An exposed β-strand poses a mixed chemical problem: its backbone can offer hydrogen bonds, while its side chains range from greasy to charged. The site on acyl-coenzyme A thioesterase THEM4 combines such a strand with neighbouring loops, and a nanobody has to complement both.

The target sequence is: MSQNIKDSIKGSANQKLNYDPALKVERPYPGDAEGSYVLDAYPDVHQMVLLKSPNAGELHGKILFGKKAAGPPGHVHGGCQAAVLDEMMGSCGWHNGMGVLAGKIEVEFLHLVPCGVEIDLKARVLQKENRKVTIAAELWHGEKLLAQSKGLFIILKEDKLEFLDKIKKQDTSTK

The starting nanobody is: QVQLVESGGGLVQPGRSLRLSCAASGYDISNYLTAWYRQAPGKQRELVASIIGDDNTNYADSVKGRFTISRDNGKNTVYLQMNSLKPEDTAVYYCNVPVTNYWGQGTQVTVSS

Predicted starting complex, target first:
């Protein structure tokens, strides 16, 4: 069997992400139904789930990158990793009761991330100073850290949160 | 060296109140998440409440409406006000500042008639 056939089987849309459904966390921030750039991606890009953590200030997850997420052959594009890490950090803030938007993110690519392999996602709140929240996130394969990020997030003021909530309700009612 | 010291535990009757304190030294915890956990005999440690900043708090469902977490940054201390205590609240209570991965030694709370 050729290497191309093996690569096409690995990371296919038929491959299913394995996780405990009792730990699943639904999208913690407002947005259009099925409109999340990262969480609602097509399966051949990736399959992603947010998961509960027993630890305060955390959010976990799992992801299975598909062949459409590739940059180097058989491995995940850096931009796809950055988008997933940004999603984890923002969702972690919202999940922990802080309505945030990203101000700045930094990503460190430590090792190549293979497509077609289940990757563990971890995010945690590091620090909050007034409206500035520092959040970190990581991609793991087993005990190996593959990529990590840190971001500065800004807590939305009450009037902006009300505005976003109003848009969400309006969108779901008119559809 | 970071130290977290829990205090305020004791034996109380059901329906009464206790206030736990977590005093930190060696590390300014003002800008960091601080959490209370509890562990009953033979059970796993569970999250009770957490606070970051002055007003970003989370609570386990089993304690919502009865427990309040707060902080006094001038004293570098986090509190857990426990009202309407039940026998199921009996446990050793620990505070933790997750970014330091440091835990206190715990304080025993016993709720019995």
């Amino acid at each position: 069997m050729s290497q191309n056939i093996k690569d096409s089987i690995k990371g296919s849309a038929n491959q299913k992400l394995n996780y405990d459904p009792a730990l699943k966390v639904e999208r913690p921030y407002p947005g259009d139904a099925e409109g999340s750039y990262v969480l609602d991606a097509y399966p051949d890009v990736h399959q992603m789930v947010l998961l509960k953590s027993p630890n305060a200030g955390e959010l976990h997850g799992k992801i299975l990158f598909g062949k459409k997420a590739a940059g180097p052959p058989g491995h995940v594009h850096g931009g796809c990793q950055a988008a997933v890490l940004d999603e984890m950090m923002g969702s972690c803030g919202w999940h922990n009761g802080m309505g945030v938007l990203a101000g700045k993110i930094e990503v460190e690519f430590l090792h190549l991330v293979p497509c077609g392999v289940e990757i563990d996602l971890k995010a945690r709140v590091l620090q909050k100073e007034n409206r500035k929240v520092t959040i970190a996130a990581e991609l793991w394969h087993g005990e190996k850290l593959l990529a990590q990020s840190k971001g500065l997030f800004i807590i939305l003021k009450e009037d902006k949160l009300e505005f976003l909530d109003k848009i969400k309700k309006q969108d779901t009612s008119t559809k | 060296q970071v130290q977290l010291v829990e205090s305020g535990g004791g034996l109380v009757q059901p329906g009464r109140s206790l206030r736990l304190s977590c005093a930190a030294s060696g590390y300014d915890i003002s800008n960091y998440l601080t959490a209370w956990y509890r562990q009953a005999p033979g059970k796993q440690r569970e999250l009770v409440a957490s606070i970051i900043g002055d007003d970003n708090t989370n609570y386990a469902d089993s304690v919502k409406g009865r427990f309040t977490i707060s902080r006094d940054n001038g004293k570098n201390t986090v509190y857990l006000q426990m009202n309407s205590l039940k026998p199921e609240d009996t446990a050793v209570y620990y505070c933790n500042v997750p970014v330091t991965n440091y835990w206190g030694q715990g304080t025993q709370v016993t709720v019995s008639s």

All structures and effects on binding here are a prediction model's presumably sensible estimates, and none has been measured. Numbering is sequential along each chain, with no antibody scheme. Mutations are always in the nanobody, and each candidate is compared with the template, the best design so far.

What does L33Y+I52Q do in CDR1 and CDR2? It is predicted to diminish binding sharply. In the template, binder L33 rests against target A56, and binder I52 against target M98 and K128. The candidate has no reliable pose, so we can only infer that added bulk or polarity suits these nonpolar contacts poorly.

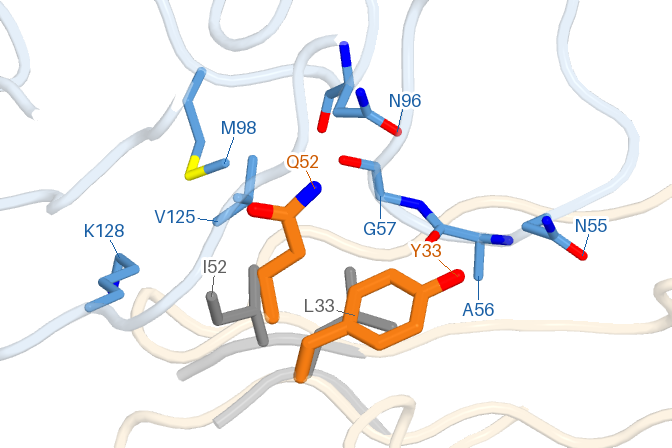
L33Y+I52Q is overlaid on the template's pose, with old side chains gray, new ones orange and target residues, including A56, M98 and K128, blue. Here and below, any dashes link polar atoms that lie close in one sampled model; some don't hold up in repeat predictions, and the text doesn't count them.

How does G53N in CDR2 fare? This mutation is expected to reduce affinity greatly. Binder G53 only grazes target K128, and the candidate cannot be placed with confidence. There may be little room for a side chain, or the loop may need backbone angles that favor glycine.

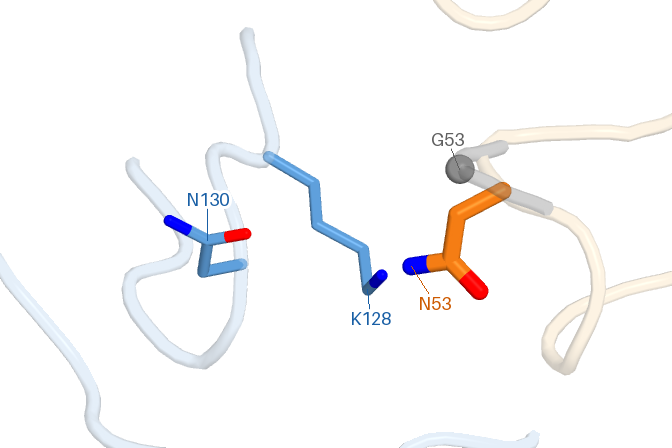
G53N is superimposed on the template's pose beside target K128 and N130.

What happens with L33I+I52T? The pair is predicted to be strongly deleterious. No dependable pose shows what becomes of the contacts with target A56, M98 and K128. Isoleucine branches closer to the backbone than leucine, and threonine offers less nonpolar surface than isoleucine, so either mutation could loosen the fit.

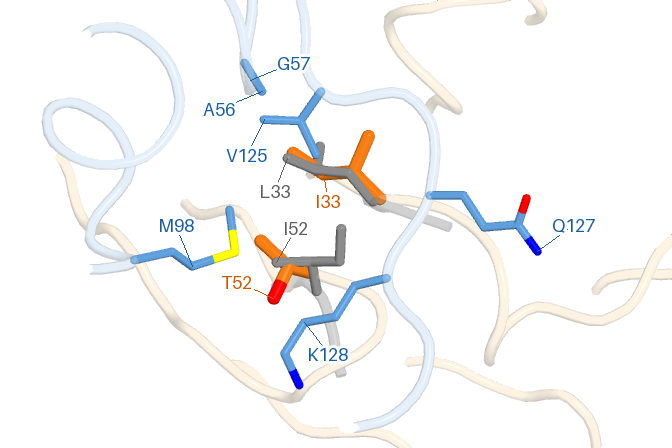
L33I+I52T is laid onto the template's pose near target A56, M98 and K128.

And Y32P+I52L? This candidate is expected to enhance affinity and becomes the template. Binder Y32 lies against target Q127, whereas P32 merely brushes it and L126. Binder L52 retains the contacts with target M98 and K128 and also reaches V125 and Q127.

Elsewhere, binder L33 gains a backbone-to-backbone hydrogen bond with target L126, and binder D55 a salt bridge with target K128, while binder N56 loses its hydrogen bond to the target G97 backbone. Proline may shape CDR1 for pairing with the strand, and leucine may fit more snugly, but their contributions cannot be separated.

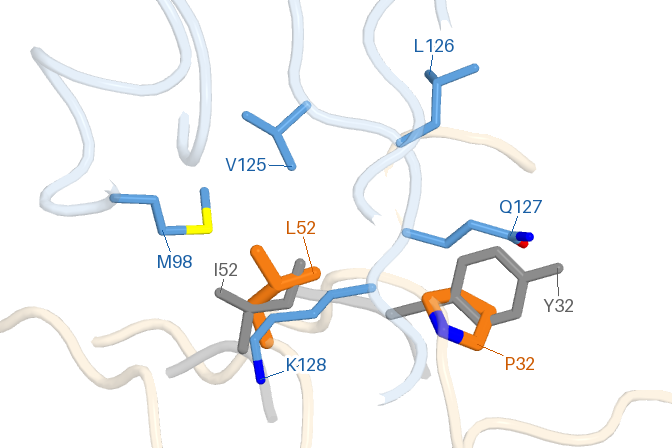
Y32P+I52L is shown with target M98 and V125 through K128.

What follows from L33F+N56S? It is predicted to destabilize the complex severely. In the template, binder L33 touches target A56 and pairs with the L126 backbone, while binder N56 leans on target M98. The new arrangement is uncertain. A rigid ring might crowd the backbone pairing, though the shorter serine could also matter.

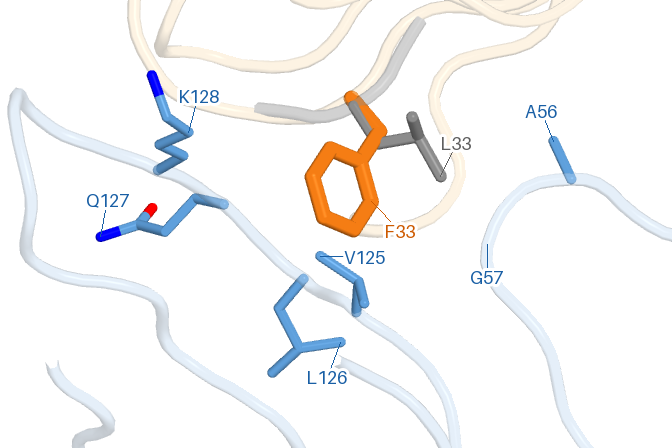
L33F is overlaid on the template's pose near target A56, V125 and L126.

How does L33Q behave by itself? A large reduction in affinity is expected. With no trustworthy pose, the contacts with target A56 and L126 cannot be followed. Glutamine has the same backbone groups as leucine, so this single mutation suggests that leucine's nonpolar side chain matters in its own right.

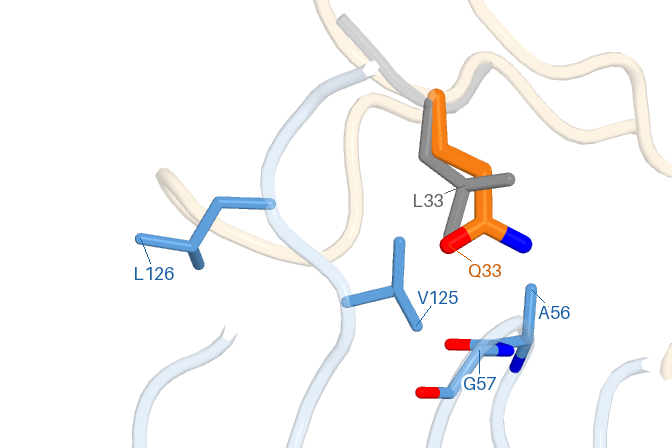
L33Q is placed on the template's pose with target A56, G57, V125 and L126.

What is the effect of P32G+N56R? Binding is predicted to diminish markedly. The template has binder P32 lightly touching target L126 and Q127, and binder N56 against target M98, but the candidate finds no convincing position. Glycine could slacken CDR1, or the long, charged arginine could fit poorly beside methionine.

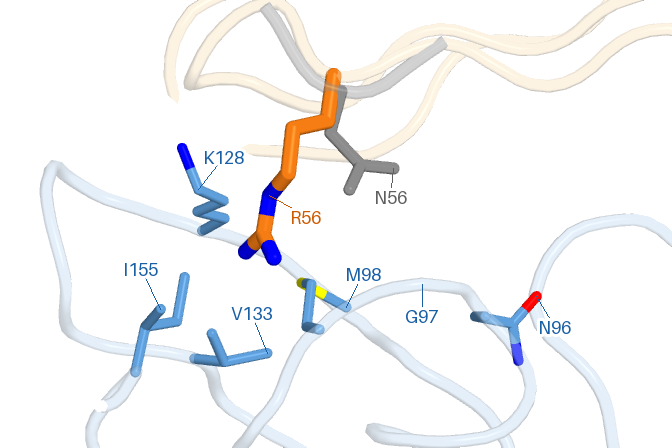
N56R is superimposed on the template's pose near target N96, G97 and M98.

Where does L33F+P98A lead? It is predicted to be highly deleterious. Binder P98, in CDR3, sits against target R124, and L33 against target A56; neither replacement can be located reliably. Alanine may relax the loop, but both candidates containing L33F fare badly, so P98A cannot be judged separately.

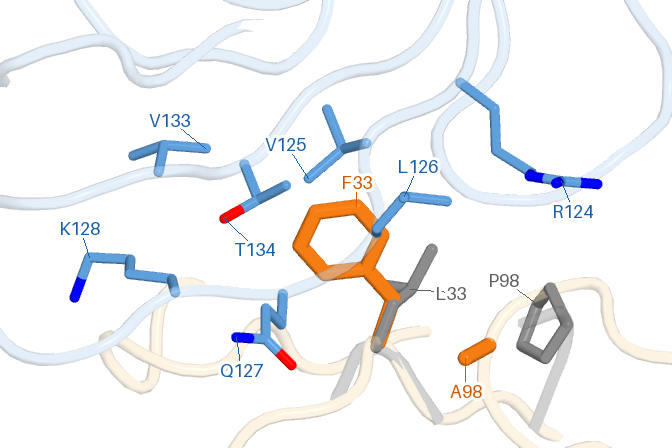
L33F+P98A is laid onto the template's pose beside target R124 through K128.

What about G53L? This mutation is predicted to destabilize the complex greatly. Glycine's glancing contact with target K128 gives way to an uncertain pose. Since polar asparagine and nonpolar leucine both do poorly here, limited space or backbone geometry is a likelier explanation than polarity.

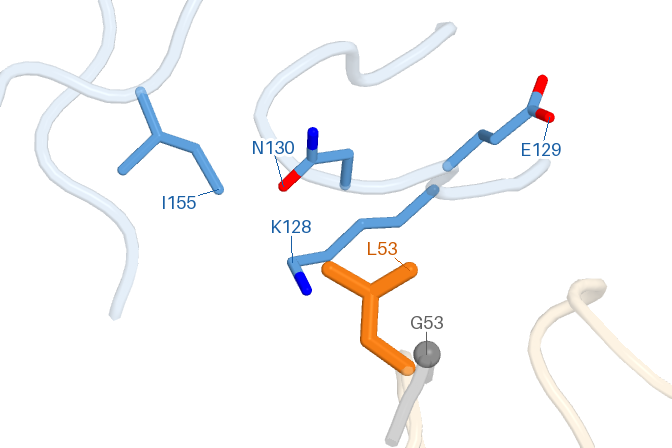
G53L is overlaid on the template's pose near target K128, E129 and N130.

How does V99E in CDR3 affect the complex? It is predicted to boost binding and is carried forward. Like valine, binder E99 lies against target L126, and it adds a hydrogen bond to target Q127, although binder N56 loses contact with target M98. Glutamate's methylene groups plausibly preserve the packing while its carboxylate reaches a polar partner.

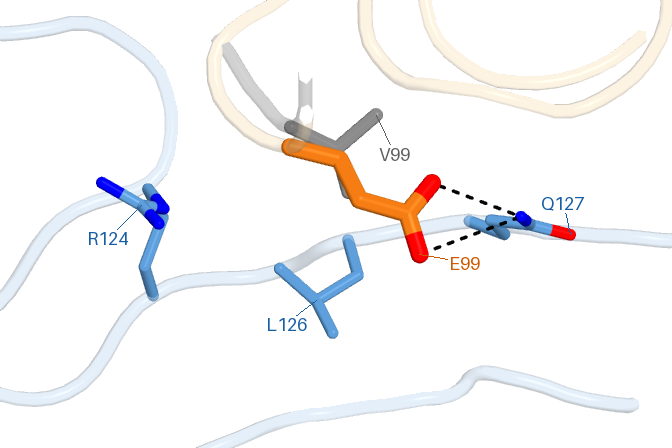
V99E appears with target R124, L126 and Q127.

What comes of D28T+T100I, in CDR1 and CDR3? The pair is predicted to be beneficial and joins the template. Neither position touches the target consistently, before or after, so the contacts do not explain the gain or say which mutation supplies it.

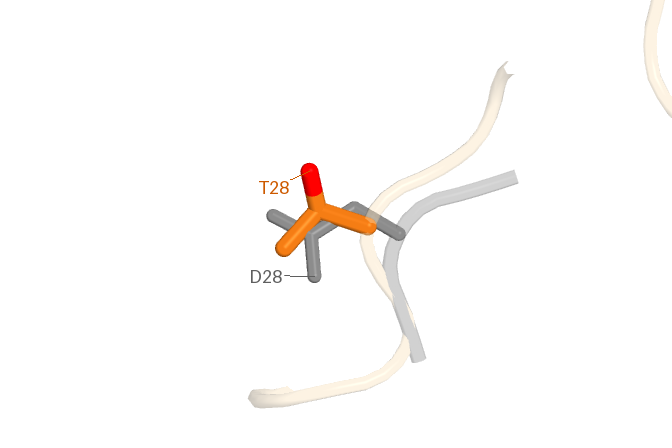
D28T is shown with no target residue close enough to draw.

How does E99Y compare? It is expected to reduce affinity. Binder Y99 rests on target L126 and Q127 but lacks glutamate's hydrogen bond to the latter, and binder L33 picks up a contact with target R124. The added packing apparently does not make up for the lost polar interaction.

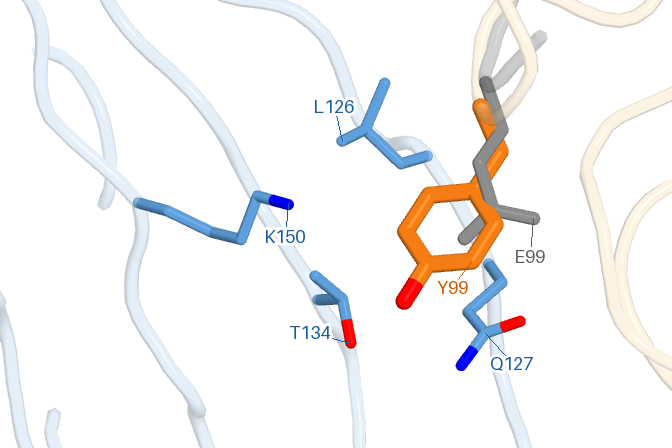
E99Y is drawn with target L126, Q127, T134 and K150.

What does N31D+P32H do in CDR1? It is predicted to diminish binding substantially. Binder N31 lies along target Q127, K128 and E129 and pairs with the K128 backbone. D31 keeps that hydrogen bond but loses the Q127 contact and brings a negative charge near target E129. Binder H32 packs against and hydrogen-bonds to target Q127, while binder E99 loses its bond there. Charge repulsion and competition for the glutamine are both plausible costs.

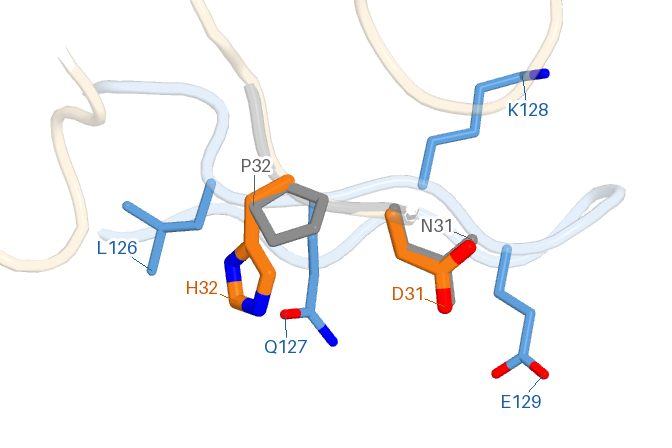
N31D+P32H is shown beside target L126 through E129.

And P32Q+L33Y? Affinity is expected to fall steeply. The template uses these positions to meet target A56, L126 and Q127, whereas the candidate has no credible placement. Losing proline's constraint may contribute, and the result is consistent with the other candidates that replace binder L33.

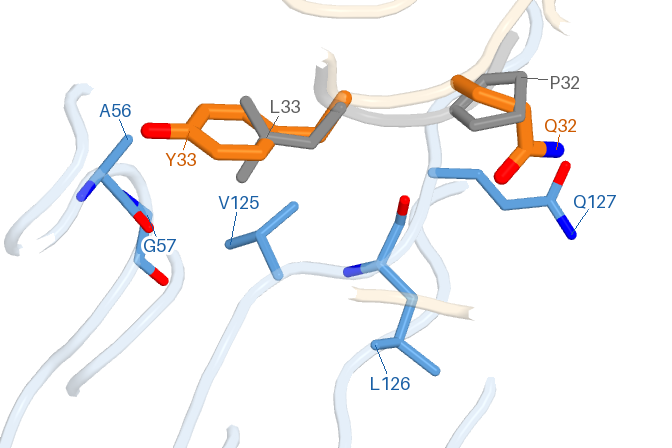
P32Q+L33Y is superimposed on the template's pose near target A56, L126 and Q127.

What results from N31T+G53I? The combination is predicted to be severely deleterious. Binder N31 pairs with the backbone of target K128 and binder G53 skims that residue, but the new contacts are unresolved. Isoleucine may meet the same obstacle as the other replacements for G53, which leaves the effect of N31T unknown.

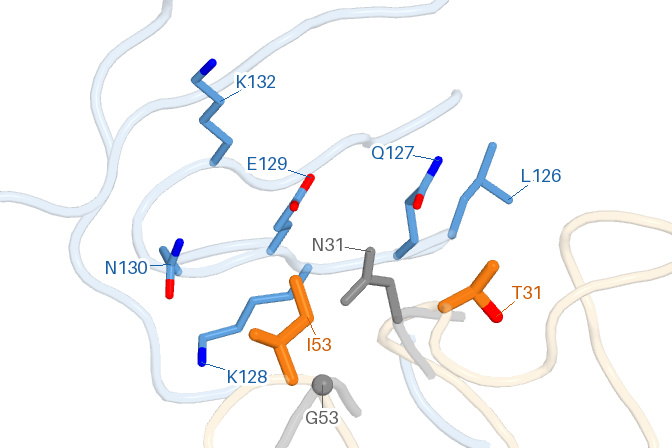
N31T+G53I is overlaid on the template's pose beside target Q127 through N130.

The best design overall carries D28T+Y32P+I52L+V99E+T100I. Together these mutations are expected to enhance affinity greatly over the starting nanobody, although confidence in the modelled interface is only moderate.

Its sequence is: QVQLVESGGGLVQPGRSLRLSCAASGYTISNPLTAWYRQAPGKQRELVASILGDDNTNYADSVKGRFTISRDNGKNTVYLQMNSLKPEDTAVYYCNVPEINYWGQGTQVTVSS

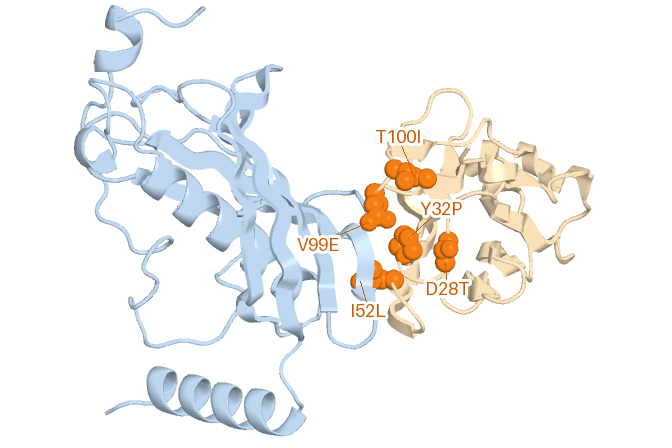
The final complex shows the target in pale blue and the binder in pale orange, with side chains that differ from the start as orange spheres.

What does this target want from a binder? The predictions favor backbone pairing along its strand, from binder N31 to target K128 and from binder L33 to target L126, supported by aliphatic packing. Leucine is the preferred residue tried at binder position 33, against target A56. Leucine at binder position 52 covers target M98, V125, Q127 and K128, and is favored together with proline at 32. At binder position 99, glutamate combines packing on target L126 with a hydrogen bond to Q127. The framework also takes part: binder L47 touches target A56, and binder Y37 rests on target N55 and hydrogen-bonds to the A56 backbone.

The predictions argue against replacing binder L33, adding a side chain at G53, or trading E99 for tyrosine. More tentatively, because the evidence comes from paired mutations, they discourage giving up binder P32 or placing a negative charge beside target E129.